An arginine projects from a helix of the target, a YdhG-like domain-containing protein from Gammaproteobacteria, amid acidic side chains, small alanines and a short proline-containing loop. A nanobody of 117 residues was modelled against this surface. All structures and binding effects described here were computed, and none was measured.

Target sequence: MQSDIENKFDAYPADARQRLYEIRRLIFEMADELKLGVITEELKWGEASYCSKIGSPIRLDWKEKHPNQVSLFVHCQTQLMETYKELYADRLAFVGKREIQLPLSAPMPLTELRSCIAMALQYHQLKHLPLLGA

Starting nanobody: QVQLVESGGGLVQSGDSLRLSCTASGRGISIKGMGWYRQAPGKRRELVADIRRGGKTYYADSVKGRFTISRDNTKDTVYLQMNSLKPEDTAVYYCNAETSNIGEFYWGKGTQVTVSS

Structure prediction before any mutation:
Amino acid sequence: MQSDIENKFDAYPADARQRLYEIRRLIFEMADELKLGVITEELKWGEASYCSKIGSPIRLDWKEKHPNQVSLFVHCQTQLMETYKELYADRLAFVGKREIQLPLSAPMPLTELRSCIAMALQYHQLKHLPLLGA
Amino acid sequence: QVQLVESGGGLVQSGDSLRLSCTASGRGISIKGMGWYRQAPGKRRELVADIRRGGKTYYADSVKGRFTISRDNTKDTVYLQMNSLKPEDTAVYYCNAETSNIGEFYWGKGTQVTVSS
Repeated sequence: MQSDIENKFDAYPADARQRLYEIRRLIFEMADELKLGVITEELKWGEASYCSKIGSPIRLDWKEKHPNQVSLFVHCQTQLMETYKELYADRLAFVGKREIQLPLSAPMPLTELRSCIAMALQYHQLKHLPLLGA
Repeated sequence: QVQLVESGGGLVQSGDSLRLSCTASGRGISIKGMGWYRQAPGKRRELVADIRRGGKTYYADSVKGRFTISRDNTKDTVYLQMNSLKPEDTAVYYCNAETSNIGEFYWGKGTQVTVSS
């Protein structure tokens, strides 16, 4: 793990930290299952960023003004958010063109989140398929 | 591996104080932070307070000004001073420890706190 990301997350409350690390673990597990090789993990524009060689970046963060949730972000100019909304509008919370909001008070939506992560990590192989191959 | 043992729970009246303590044992691993969560019947576990090795603290809004977390690094012990207790504070309180290994957290068995009106 990059020390810059670890230092940034160290400033967050323990429940937010734990949820961010759970999502991080899920990203690396999906990359292994999909045989995607090395995930580039780095702090980009103040956000923890995760990207495979054939994907689009996933970013994770927590904000003090919304203390009871964490966020997963995707690139706003991809088809990712519109695909997520088509598939999961009644099960996930979305803001704008790049953000999935994940309340700390709810169980982690593993099925939906694994699907969203898989699409982002493989984006350039999937971008020509209807619903990114879903 | 780390074991966490909580103590100090009990039954008290509204307005009373309690002090919880939790000691980490099972040497060989560095503790990066410790904290307290609580879970009321039928609700999810929520963070109450946590304290980092460097002394930085966090409190849930519902307990700010009433609860104080502190840590004795020489004994790997965390304390939660709970003042002005309310029936809404009734829950099982769990100690939590974050280790220096990425994403590794340990939980205590919990101690019951019951606040009657």

Residues are numbered sequentially along each chain, without an antibody numbering scheme. At the start, the binder's Glu98 in CDR3 formed a salt bridge with that arginine, the target's Arg17, and Lys32 in CDR1 paired with the target's Glu6 and Asp10. CDR2 and the framework covered the target from Ala11 to Asp15, while framework Arg44 reached the target's Ser105 loop. Each variant changed the binder and was compared with the reference, the best design up to that point.

The edits I102F and G103V, within CDR3, were predicted to strongly disfavor binding. Ile102 had rested against the target's Met1 and Tyr21, and Gly103 had grazed Tyr21. The variant could not be placed reliably on the target. Two larger side chains may have crowded this loop, although their effects could not be separated.

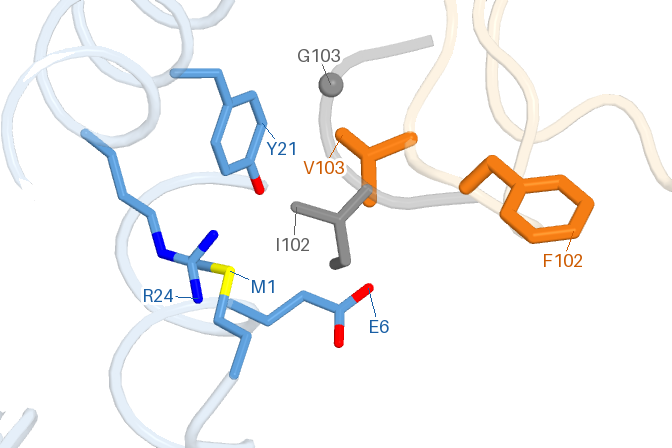
I102F and G103V overlaid on the reference pose near Met1 and Tyr21, with old side chains gray, new ones orange and target residues blue. These views use one predicted model apiece and draw its polar contacts as dashes; some don't hold up in repeat predictions, and the text doesn't count them.

Versus the reference, R52W with F105N bound far worse in the prediction. Arg52 in CDR2 had lain against the target's Arg17 despite their like charges, and Phe105 in CDR3 against its Gln18. No dependable pose emerged. Any relief of repulsion was perhaps outweighed by the bulk of tryptophan or the loss of the phenyl ring.

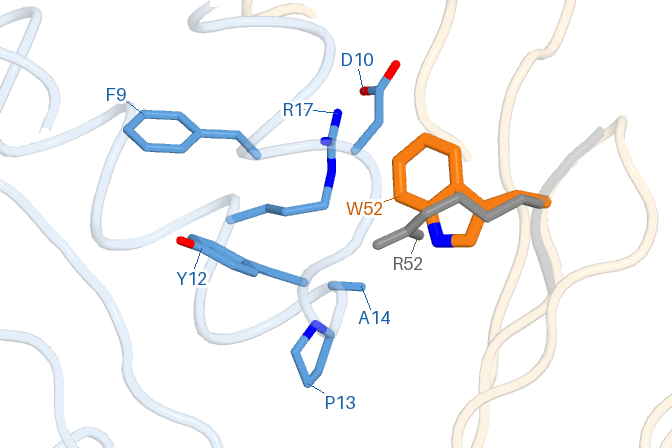
R52W overlaid on the reference pose near the target's Asp10, Tyr12 and Arg17.

The modelled interaction of the K32R variant lost much of its strength. Lys32 had bridged the target's Glu6 and Asp10, but arginine left the binding mode unresolved. Since the charge was retained, the broad guanidinium group probably fitted less well than lysine's compact amino group. A conservative substitution can still disrupt a salt bridge.

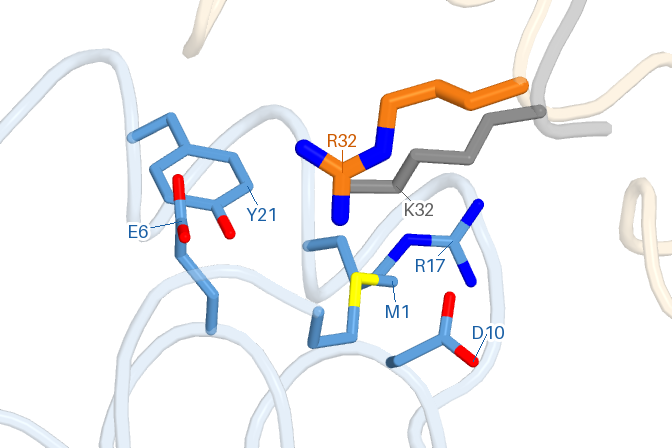
K32R beside the target's Glu6, Asp10 and Arg17.

The G103Q variant seemed, by computation, to bind less strongly than the reference. Glycine had brushed the target's Tyr21, whereas glutamine only skimmed Arg24 and Arg25. The long side chain gained no firm partner, and may have cost the loop some conformational freedom.

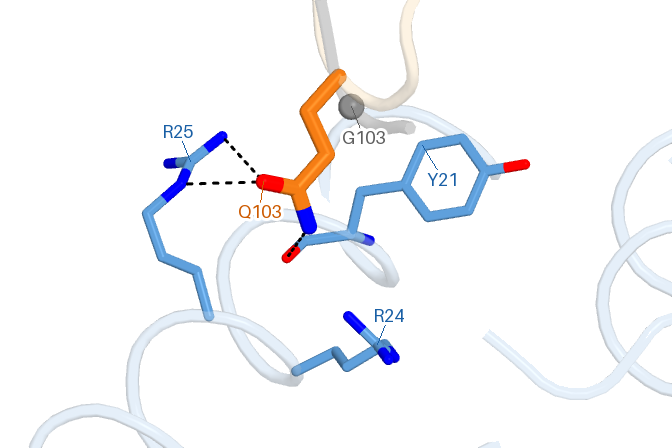
G103Q near the target's Tyr21, Arg24 and Arg25.

With Y58H and G103S adopted, the target was expected to be held more tightly. In CDR2, Tyr58 had touched the target's Pro13, while histidine lay against both Tyr12 and Pro13 and hydrogen-bonded to the Ala11 backbone. Ser103, like glycine, only grazed Tyr21. Elsewhere, the binder's Asn96 gained a hydrogen bond to Gln18, and its Tyr37 lost contact with Asp15. Neither edit could be credited alone, and both entered the reference.

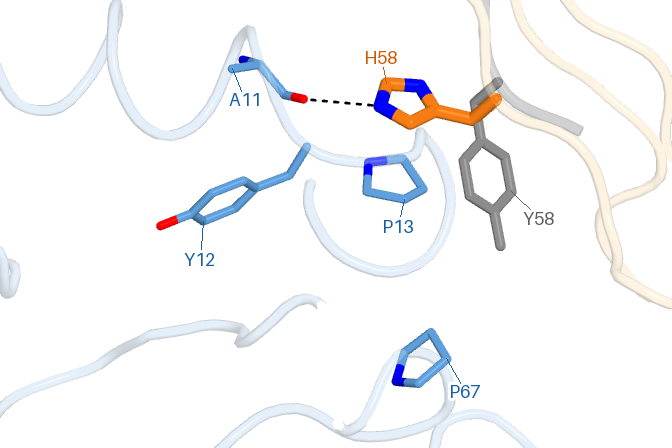
Y58H beside the target's Ala11, Tyr12 and Pro13.

With H58N and N96D, the binder was predicted to bind far less avidly, and it found no convincing pose. Asparagine lacked the ring that His58 had laid against the target's Tyr12 and Pro13. Aspartate removed the amide with which Asn96 in CDR3 had bonded to Gln18, and added a charge close to the acidic Glu98. Either change could have been responsible.

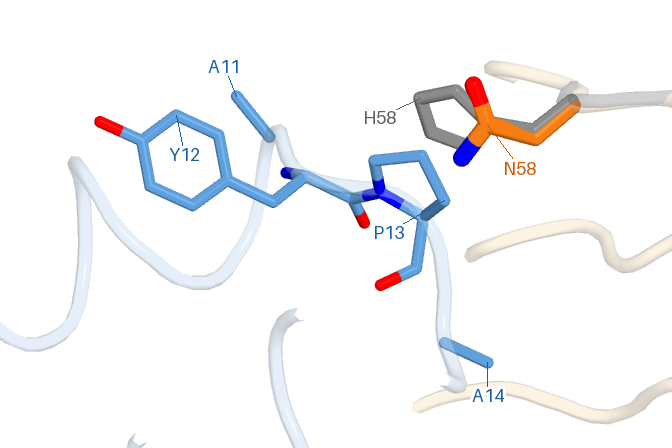
H58N overlaid on the reference pose near the target's Ala11, Tyr12 and Pro13.

The edit E98D, within CDR3, favored binding in the model and was carried forward. Aspartate kept both the salt bridge and the close contact with the target's Arg17. The binder's Tyr37 regained its bond to the Asp15 backbone and Lys32 settled against Asp10. Meanwhile Arg52 lost its packing against Arg17 and a salt bridge to Asp10, and Asn96 lost its bond to Gln18. Being one methylene shorter, aspartate may have held the same ion pair in a better geometry.

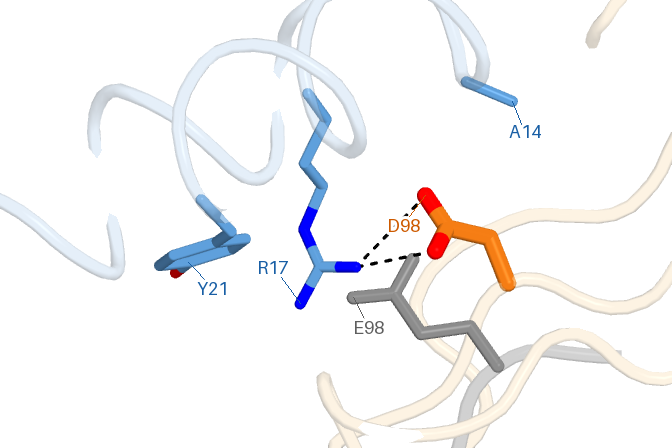
E98D near the target's Ala14, Arg17 and Tyr21.

Versus this reference, H58Q with F105Q was computed to bind far worse. Flexible amides replaced two rings, one against the target's Tyr12 and Pro13 and the other against its Gln18. No reliable complex was obtained, which suggested that flat surfaces mattered at one or both positions.

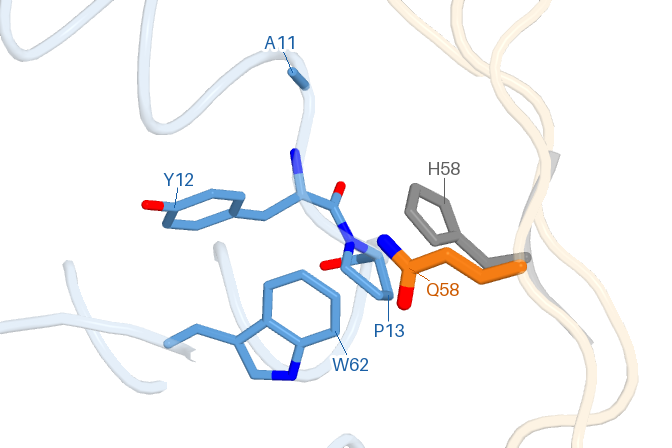
H58Q overlaid on the reference pose near the target's Tyr12 and Pro13.

The predicted interaction of the S100G and F105Y variant weakened greatly. Ser100 in CDR3 had lacked a steady partner, whereas the glycine backbone bonded to the target's Arg17. Tyr105 kept the ring contact with Gln18 and added a hydrogen bond to it. However, the binder's Lys32 lost its salt bridge to Glu6 and came close to the positive Arg17. New hydrogen bonds apparently did not repay this poorer arrangement of charges.

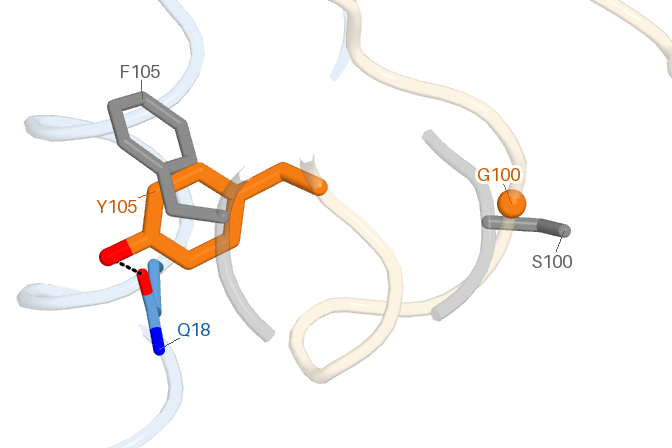
F105Y and S100G with the target's Gln18, the old binder laid onto the new pose.

The H58T and F105S variant appeared in the model to bind much less strongly, and its position on the target was uncertain. Small hydroxyl side chains probably could not cover the target's Tyr12, Pro13 and Gln18 as the rings had. Again the two positions changed together, so the loss could not be apportioned.

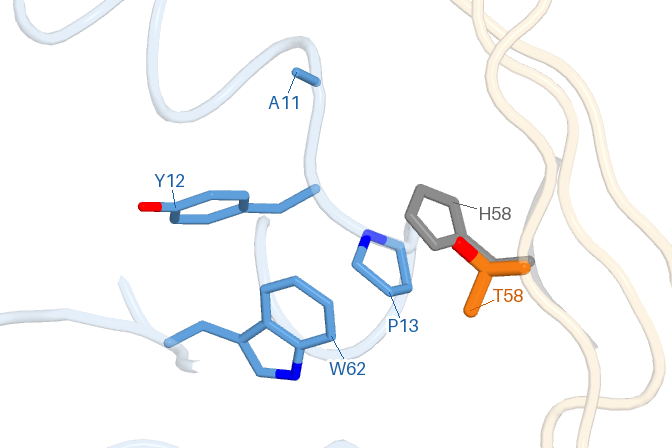
H58T overlaid on the reference pose near the target's Tyr12 and Pro13.

Adopting R52T and H58Y was predicted to tighten the hold on the target. Arg52 had bonded to the backbone of the target's Asp10 and Tyr12, but had remained near Arg17. Threonine kept only the contact with Ala11. The restored Tyr58 covered Tyr12 and Pro13 and bonded to the Ala11 backbone, so these contacts were not unique to histidine.

Nearby, the binder's Asp50 gained a salt bridge to Arg17 and its Arg53 a hydrogen bond to Asn7, although Tyr37 and Arg44 lost some packing. Removing a positive neighbor plausibly freed the target's arginine to pair with a second acid, but R52T was not tested alone. Both edits joined the reference.

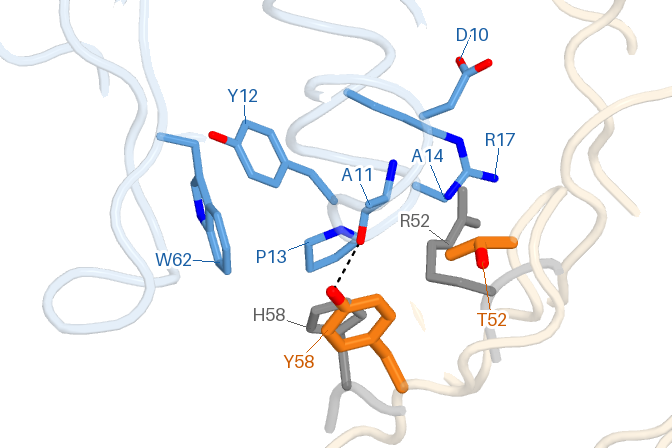
R52T and H58Y near the target's Ala11, Tyr12, Pro13 and Arg17.

With D98L, the binder was expected to bind far less avidly. Asp98 had made a salt bridge to the target's Arg17 and a hydrogen bond to Gln18. Leucine has a similar branched shape but can make neither interaction, and no trustworthy pose remained. This single edit pointed to the carboxylate as the important feature.

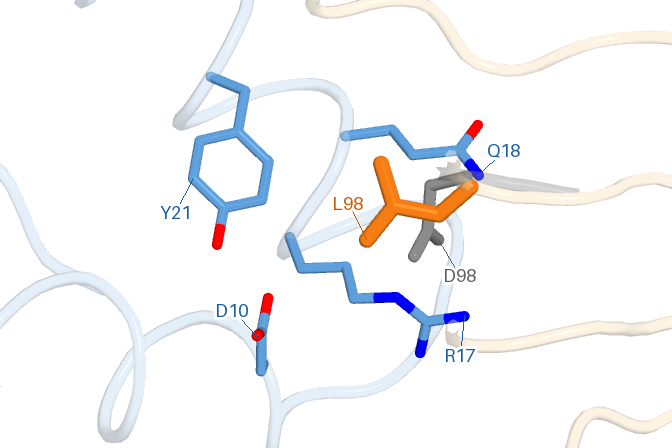
D98L overlaid on the reference pose near the target's Arg17 and Gln18.

The edits D50E and F105V, in CDR2 and CDR3, strongly disfavored binding in the prediction and left the complex ill defined. Asp50 had linked the target's Ala14 backbone with Arg17, while Phe105 now spanned Gln18, Tyr21 and Glu22. Glutamate may have been too long to serve both partners, or valine too small to replace the ring.

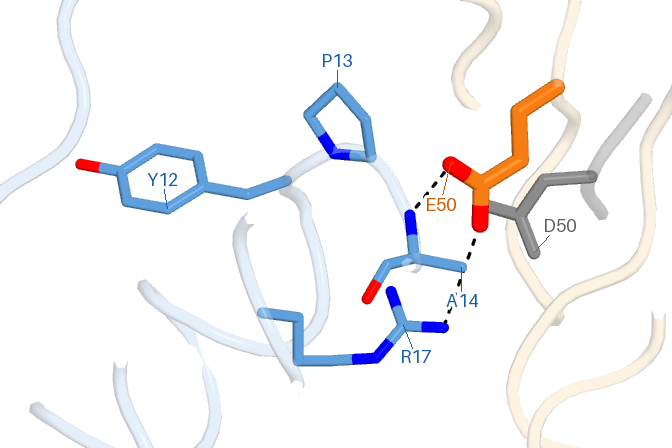
D50E near the target's Ala14 and Arg17.

Versus the reference, R53Y with I102H bound far worse by computation. Arg53 in CDR2 had formed a salt bridge with the target's Asp10 and a hydrogen bond with Asn7, whereas tyrosine found no lasting partner. His102 stayed against Met1 and Tyr21 and bonded to Glu6, but gave up Arg24. The binder's Ser103 also lost its contact with Arg25. The new hydrogen bond was probably poor compensation for an ion pair and the lost packing.

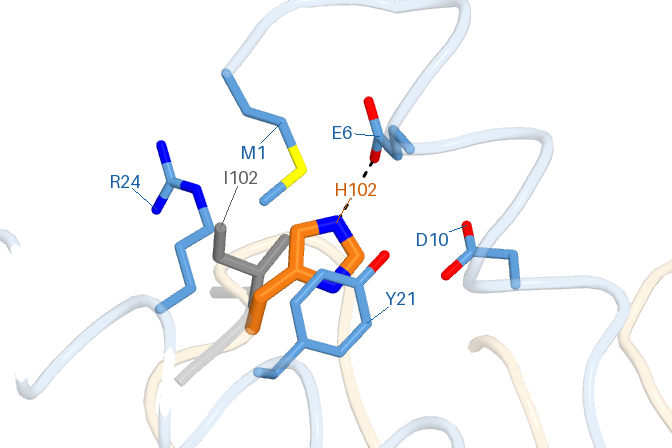
I102H near the target's Met1, Glu6, Tyr21 and Arg24.

The modelled interaction of the D50Q and T52H variant lost a great deal of strength, with no clear pose surviving. Glutamine removed one of the charges facing the target's Arg17, and histidine put a ring where threonine had fitted against Ala11. Lost charge, crowding or both could have accounted for this.

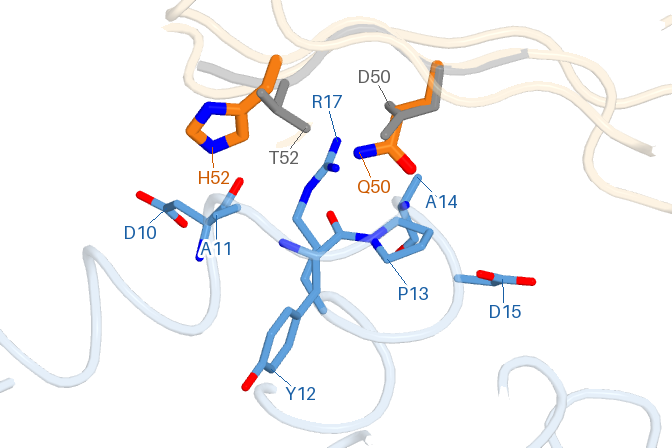
D50Q and T52H overlaid on the reference pose near the target's Ala11, Ala14 and Arg17.

The D98Y variant seemed to bind far less strongly in the prediction, and could not be positioned with confidence. Tyrosine can form hydrogen bonds, but it is bulky and offered no negative charge to the target's Arg17. Together with leucine, glutamate and aspartate, it suggested that this position needed an acid, preferably a short one.

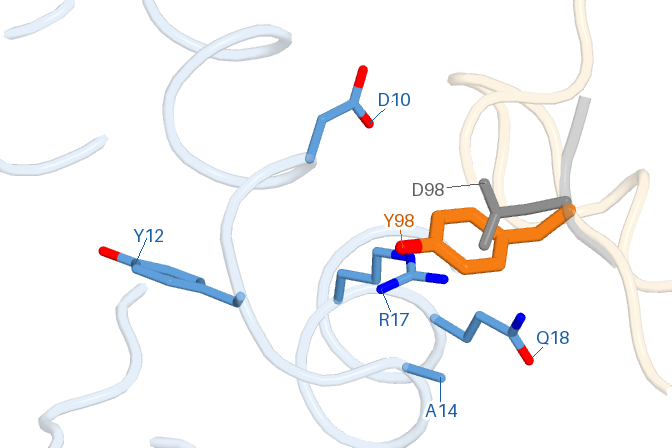
D98Y overlaid on the reference pose near the target's Arg17 and Gln18.

Were A97E and S103G adopted, the target was predicted to be held much more weakly. Ala97 in CDR3 had just reached the target's Gln18, and glutamate made no steady contact. Ser103 had rested against Arg25, whereas glycine only skimmed Arg25 and Tyr21. These modest contact changes did not explain so large a loss.

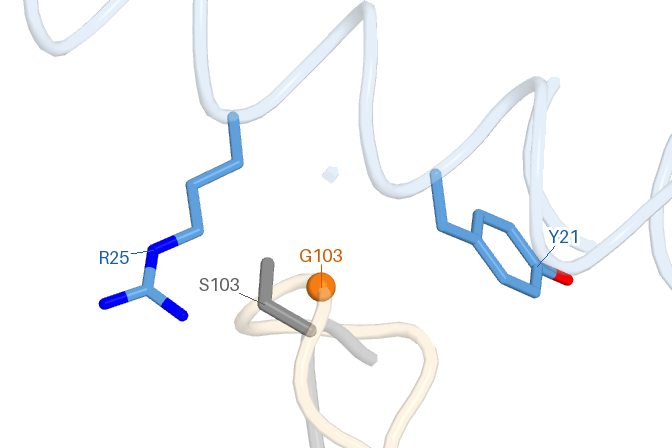
S103G near the target's Tyr21 and Arg25.

The best design overall was therefore the reference obtained with R52T and H58Y. It differed from the start by R52T, E98D and G103S, position 58 having returned to tyrosine. It was predicted to bind far better than the starting nanobody, with a confidently modelled interface.

Final nanobody: QVQLVESGGGLVQSGDSLRLSCTASGRGISIKGMGWYRQAPGKRRELVADITRGGKTYYADSVKGRFTISRDNTKDTVYLQMNSLKPEDTAVYYCNADTSNISEFYWGKGTQVTVSS

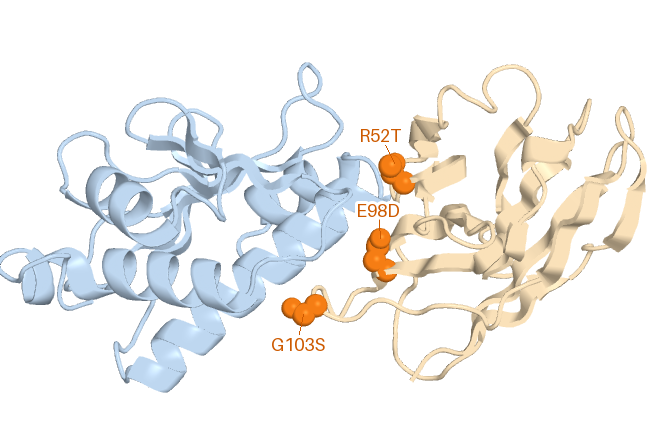
The final complex, with the target pale blue, the binder pale orange and side chains that differ from the start as orange spheres.

The predictions favored a binder that met the target's Arg17 with two short acids, Asp50 and Asp98, and kept a small, uncharged residue such as threonine at position 52. Positive charge belonged opposite the target's acids, with Lys32 serving Glu6 and Asp10, and Arg53 serving Asp10 and Asn7. Around these ion pairs, the favored designs had a ring at position 58 against the target's Tyr12 and Pro13, Phe105 across Gln18, Tyr21 and Glu22, Ile102 against Met1 and Tyr21, and a small serine at 103. Framework Tyr37, Arg44 and Leu47 added contacts but were never varied.

The clearest changes to avoid, each tested alone, were arginine at 32, leucine or tyrosine at 98, and glutamine at 103. Losing the rings at 58 and 105, enlarging 50 or 102, replacing Arg53 and putting a ring at 52 were also disfavored, though only in paired edits. Overall, the predictions favored well-placed complementary charges of the right length over added bulk or extra hydrogen bonds.